The surface this nanobody covers is a stretch of helices and a connecting loop, where hydrophobic side chains lie among charged ones. It belongs to pXO2-61, an uncharacterized protein from Bacillus anthracis.

Target sequence: MEEIKCLLCRYLKERQEKFISDWKKKVIIRERDPYKEEIIKNGEHLLSAFIMYLKEEISLQEIEITSKKIARERIDAKVNIAEFIHNTNVAKIEIMNILTLLNPDLQQYQALVKKINQFFDHLIYYTVHSYYEQKA

Starting nanobody: EVQLLESGGGEVQPGGSLRLSCAASGFTISSNDMSWYRQAPGKQREWVSVIWSGGSTEYAESVKGRFTISRDNAKNTLYLQMSSLRAEDTAVYYCARGLAFSNRDKRASWGQGTLVTVKP

Modelled complex:
């Protein structure tokens, strides 16, 4: 568990710019979105947060407060929250692909998939929940 | 060269108050998200509060209602007003630009912080 978690953290840390570059090619960012540069910046910050979460250096509470900020930006941009969900899932899929590339044993794989799911489920839930709460 | 200098720590009785200051140089605090973190002896550094560049604020549940983050843009200074202090608030307090995960350039530049001791 510790060994494969360390490998995933190191792999992502060493390749953050590449990861974000590949992610940017697959996301939906509308030309008229006044927050389009914030979308990229948020993606960079959330990748860093994910790496720190794997290392247990931050809590999910810090993700919750970031989700409120992201939700406000999506409301102010007047775009469908589905774009945020899509863009977030692109990142999750890429992380899952990297985990598969690292070829962990079954027990390590299942443990890391659980942590990956916890992070992304938490992020999506609190962003969508806050989006509709603030929009009311 | 970005610098953050914390001050205002000290010893206080339970229920007491302190105001911490963070003087910033090398950047403008009004254009940045700004946060407070703390680290108790033998524990990991934990997030306390953030003020977003737009002025809205968020607090860790453990300090909500007792601590107030604010800033003076003319002095380029961040503040943390702490009240109703408890023993578990004893820690070294640090300010940061952004959240810990959002400022790659500053991640290695945590300052010395300012010590807050709440006496039993």

All structures here are computed, and every effect comes from comparing predicted interfaces, not from measurement. Numbering runs sequentially along each chain, without an antibody scheme.

At the start, the binder's CDR3 loop sets Phe101 against the target's His45, Ser48, Ala49 and Ile58. The binder's Trp47, Trp52, Glu58 and Leu99 gather around the target's Ile65.

What's the verdict on Ala100 to Lys, at a CDR3 position that only grazes the target's Met52? Slightly unfavourable, with weaker predicted binding, so Ala stays. The lysine lies against the target's Met52 and Ile58 and hydrogen bonds to the backbone of Glu57. Elsewhere the binder gains packing on the target's Glu62, but its Trp52 and Glu58 lose their hold on the target's Ile65, which may outweigh the gains.

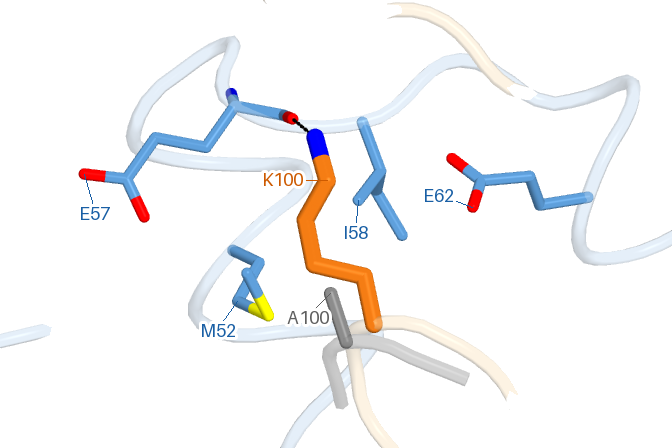
Ala100 to Lys, with the old side chain in gray, the new one in orange, and the target's Met52, Glu57, Ile58 and Glu62 in blue. In every panel, a dashed line is a polar contact in that particular model; some don't hold up in repeat predictions, and the text doesn't count them.

Take Ala100 to Arg, Phe101 to Ile and Arg104 to Pro together. Of these CDR3 residues, Ala100 brushes the target's Met52, Phe101 covers the patch around its Ala49, and Arg104 has no lasting contact. Does predicted binding drop? Yes, it drops steeply, and the changes are discarded. The binder can no longer be placed reliably. Losing the broad aromatic ring is a plausible cause, though the other changes could contribute.

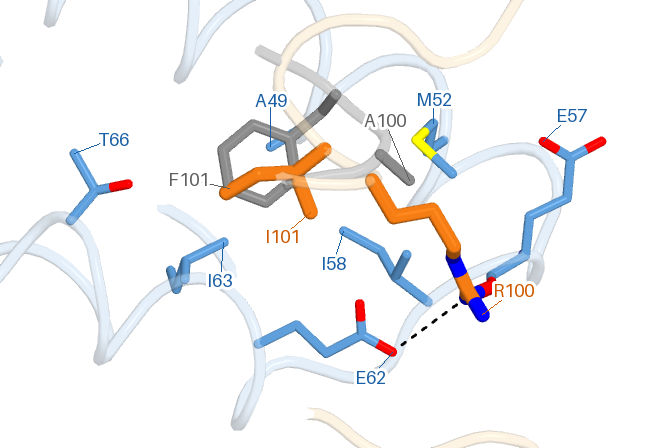
Phe101 to Ile and Ala100 to Arg, near the target's Ala49, Met52, Ile58 and Glu62.

How would binding shift if the binder took on only Arg104 to Asn, replacing that unengaged arginine? It would probably not shift, and the starting design stays. Asn104 skims the target's His45, and the backbone of binder Phe101 gains a hydrogen bond to the target's Ser48, apparently to little effect.

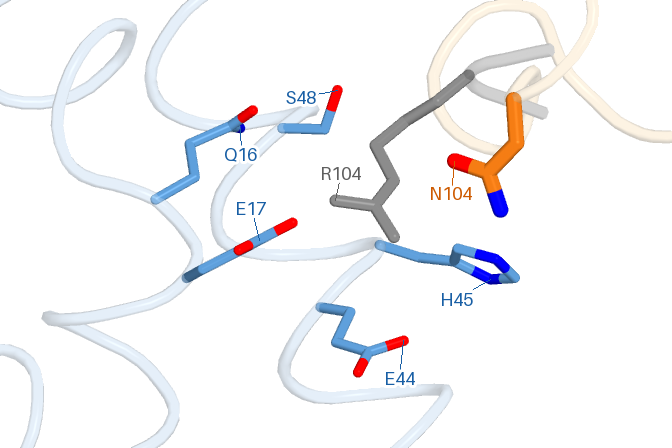
Arg104 to Asn, with target residues including Glu44, His45 and Ser48.

The binder's Ser102, also in CDR3, rests on the target's His45. What's Ser102 to Thr likely to do to binding? Likely enhance it, and this becomes the best design so far. Threonine rests on the same histidine, so the contacts alone don't explain the gain. Its extra methyl group may give a closer fit, or its branching may steady the loop.

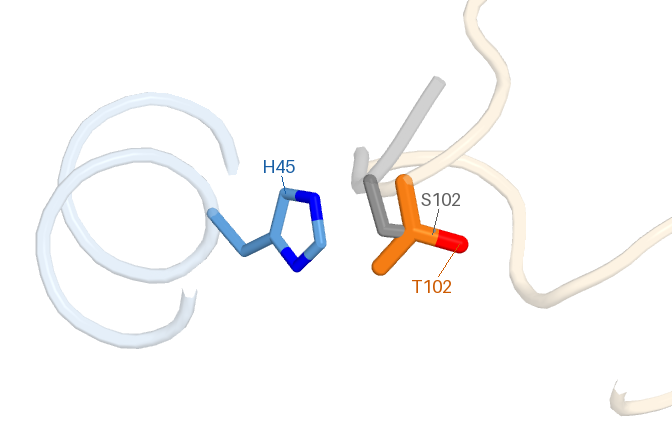
Ser102 to Thr beside the target's His45.

The next design combines Trp52 to Tyr, Ala100 to Val and Phe101 to Leu. In CDR2, Trp52 lies on the target's Ile65 and Lys69. Ala100 lightly touches the target's Met52, Ile58 and Glu62, while Phe101's patch now includes the target's Thr66. Does this variant retain less affinity than the best design so far? Yes, it is predicted to retain far less, and it is set aside. No dependable bound arrangement emerges. Shrinking both aromatic residues may remove too much packing surface, but no single change can be blamed.

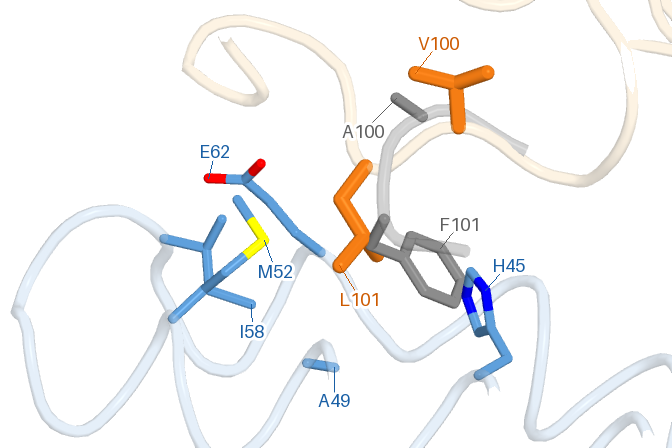
Phe101 to Leu and Ala100 to Val, with the old binder laid onto the new pose, near the target's His45, Ala49, Met52, Ile58 and Glu62.

Neither Ile29 in CDR1 nor Ser56 in CDR2 keeps in touch with the target. What's the verdict on Ile29 to Val with Ser56 to Ile? Favourable: predicted binding improves, and both changes carry forward. Ile56 leans on the target's Arg72, although binder Glu58 loses some packing on the target's Lys68. Arginine has a hydrocarbon stem that can suit a hydrophobic neighbour. Since Val29 makes no contact, Ile56 is the likelier contributor, though this design doesn't separate them.

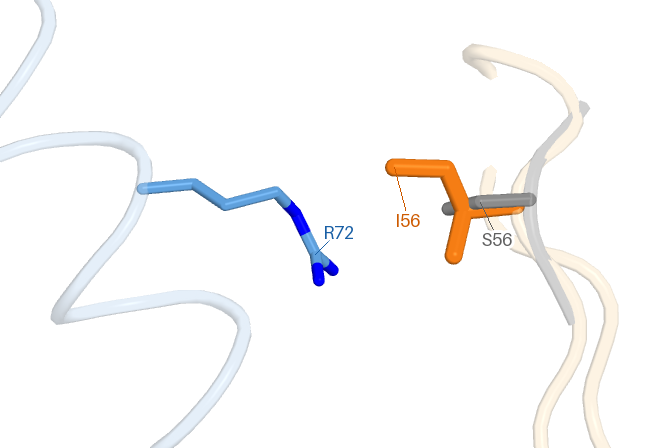
Ser56 to Ile beside the target's Arg72.

Now judge Phe101 to Asn, Thr102 to Gln and Arg104 to Tyr. Going in, Phe101 occupies its usual patch, Thr102 sits on the target's His45, and Arg104 has formed a salt bridge with the target's Glu44. Does modelled binding drop? Yes, by a wide margin, and none of the changes is kept. The binder's position becomes uncertain. A small polar asparagine is probably a poor substitute for a ring on a largely hydrophobic surface, though the other replacements may matter too.

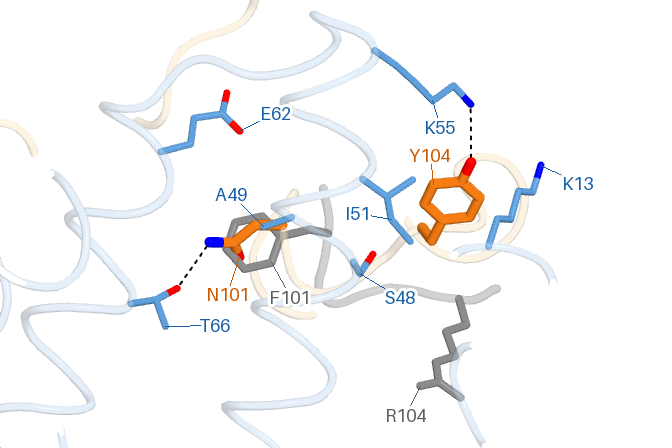
Phe101 to Asn and Arg104 to Tyr, with target residues including Lys13, Ser48, Ala49 and Thr66.

How would binding shift if the best design so far took on Ala100 to Lys, where alanine still just reaches the target's Met52, Ile58 and Glu62? It would likely weaken, so Ala remains. Lysine again meets the target's Met52, Ile58 and Glu57 backbone, and this time binder Leu99 comes off the target's Ile65. Both designs with this change alone lose packing there, which suggests that accommodating lysine can disturb the fit around that residue.

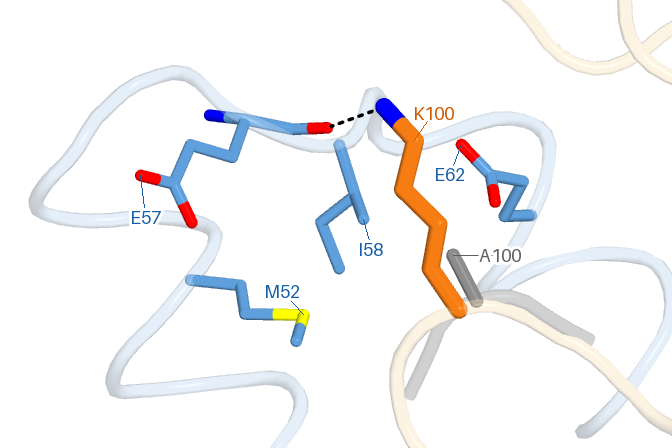
Ala100 to Lys among the target's Met52, Glu57, Ile58 and Glu62.

What are Gly54 to Asp, Ala100 to Lys and Arg104 to Pro likely to do to binding together? Beforehand, Gly54 in CDR2 has no stable contact, Ala100 makes the same light touches, and Arg104 pairs with the target's Glu44. They likely enhance it slightly, and all are kept.

Asp54 forms a salt bridge with the target's Arg72, while Pro104 gives up the one to its Glu44. Lys100 reaches the target's Ile58 and Glu57 backbone, and Phe101 extends onto the target's Met52. The new charge pair may help, and packing on the target's Ile65 survives this time, but the credit belongs to the combination.

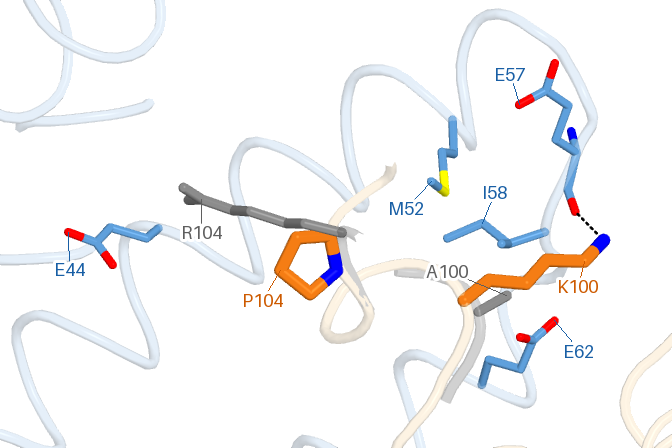
Ala100 to Lys and Arg104 to Pro, with the target's Glu44, Met52, Glu57, Ile58 and Glu62.

Asp54 to Gln and Ile56 to Arg replace the binder residues that pair with and lean on the target's Arg72. Does this variant retain less affinity than the best design so far? Yes, much less by prediction, so it is dropped. Gln54 has no steady partner, and Arg56 still lies against the target's Arg72 but puts positive charge next to positive charge. Trading attraction for repulsion is the likely problem, although a backbone hydrogen bond to the target's Gln61 also disappears.

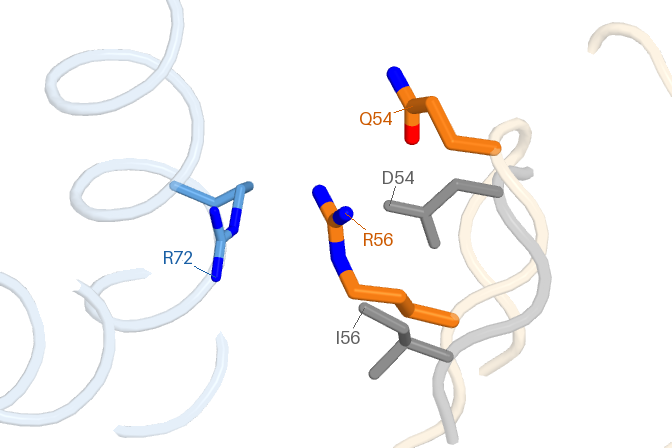
Ile56 to Arg and Asp54 to Gln around the target's Arg72.

What's the verdict on Val29 to Phe, Lys100 to Ala and, also in CDR3, Ala108 to Asp? Of the old residues, only Lys100 engages the target, at Glu57 and Ile58. The result is neutral: predicted binding is about unchanged, and the best design so far stays. Phe29 and Asp108 remain off the interface. Ala100 takes over from Phe101 on the target's Met52, and the backbone of binder Thr102 hydrogen bonds to the target's His45. The lysine appears dispensable.

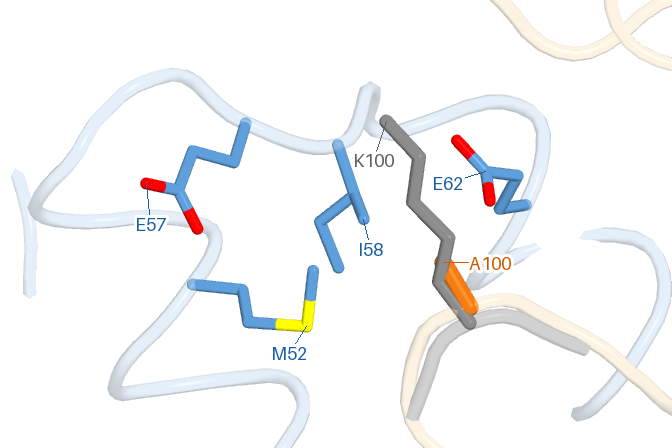
Lys100 to Ala near the target's Met52, Glu57, Ile58 and Glu62.

Judge Glu58 to Asp, at a CDR2 position that touches the target's Ile65 and forms a salt bridge with its Lys68. Does computed binding drop? No, it holds steady, and Glu is retained. Aspartate preserves both interactions, so the shorter acid seems to reach well enough. Added contacts with the target's Thr66 and His45 bring no clear benefit.

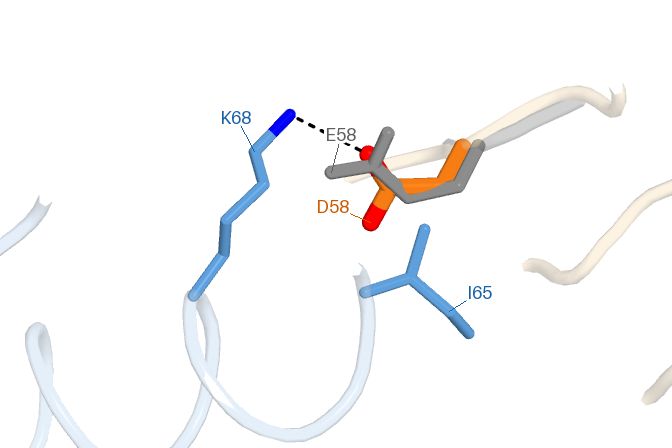
Glu58 to Asp beside the target's Ile65 and Lys68.

How would binding shift with Lys100 to Met, replacing the side chain that meets the target's Ile58 and Glu57 backbone? It would probably stay about level, and Lys remains. Methionine keeps the packing on the target's Ile58 without the hydrogen bond. That bond may be worth little, as is common when water can serve as a partner just as well.

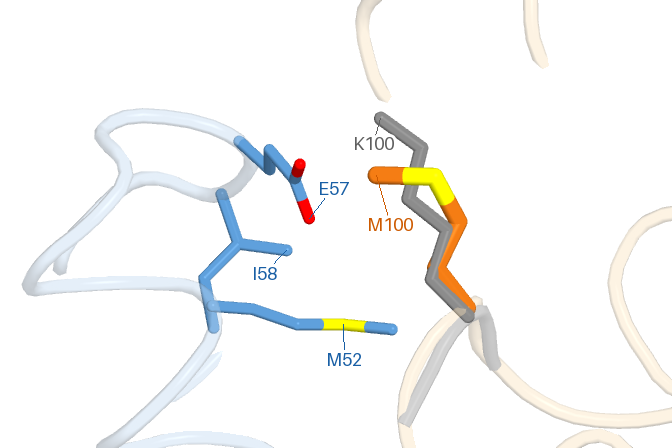
Lys100 to Met near the target's Met52, Glu57 and Ile58.

What are Ile56 to Ser, Glu58 to Asp and Lys100 to Glu likely to do to binding? On the target, the first of these old residues touches Arg72, the second Ile65 and Lys68, and the third Glu57 and Ile58. The changes likely diminish it greatly, and they are not kept.

Ser56 scarcely reaches the target's Arg72, and Glu100 settles on its Met52. Binder Leu99 leaves the target's Ile65, and Phe101 leaves the target's Met52. Asp58 keeps its contacts and is neutral alone, so suspicion falls on the lost isoleucine packing and on placing Glu100 near the target's acidic Glu57 and Glu62.

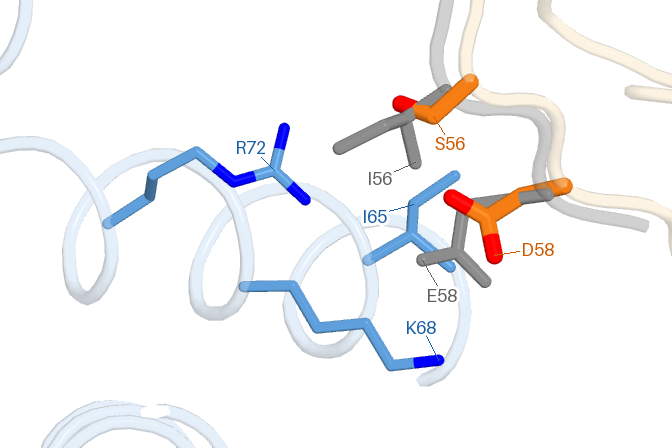
Glu58 to Asp and Ile56 to Ser, with the target's Ile65, Lys68 and Arg72.

The best design overall carries Ile29 to Val, Gly54 to Asp, Ser56 to Ile, Ala100 to Lys, Ser102 to Thr and Arg104 to Pro. It is predicted to bind far better than the start, with a confidently modelled interface.

Final sequence: EVQLLESGGGEVQPGGSLRLSCAASGFTVSSNDMSWYRQAPGKQREWVSVIWSDGITEYAESVKGRFTISRDNAKNTLYLQMSSLRAEDTAVYYCARGLKFTNPDKRASWGQGTLVTVKP

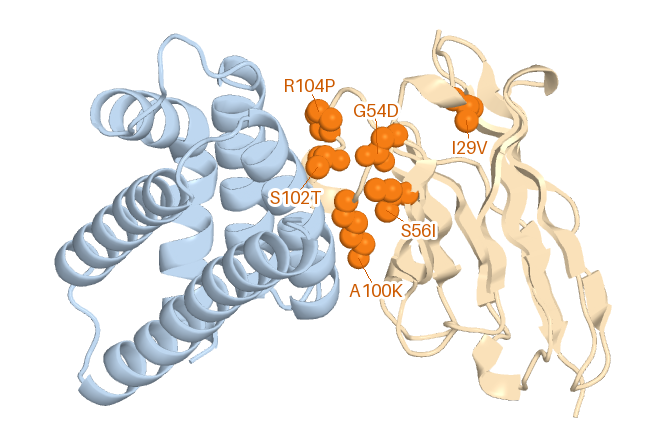
The final complex, with the target in pale blue, the binder in pale orange, and side chains that differ from the start as orange spheres.

For this target, the predictions favour a binder with a hydrophobic centre and matched charges around it. Phe101 covers the patch around the target's Ala49 and Ile58, and Thr does better than Ser at binder position 102, against the target's His45. The binder's Trp47, Trp52 and Leu99 surround the target's Ile65, while its Tyr37 hydrogen bonds to the target's Glu62. Acids at binder positions 33, 58 and 54 meet the target's Lys69, Lys68 and Arg72 respectively, with Glu or Asp serving at 58. A hydrophobic side chain at binder position 56 also appears to suit that arginine.

Binder position 100 accepts Ala, Lys or Met in the later designs, although Lys alone is a setback in the earlier ones. The predictions argue against replacing the binder's Phe101, shrinking its Trp52, putting a positive or very small residue at 56, or putting an acid at 100, though each of these warnings comes from designs with several changes at once.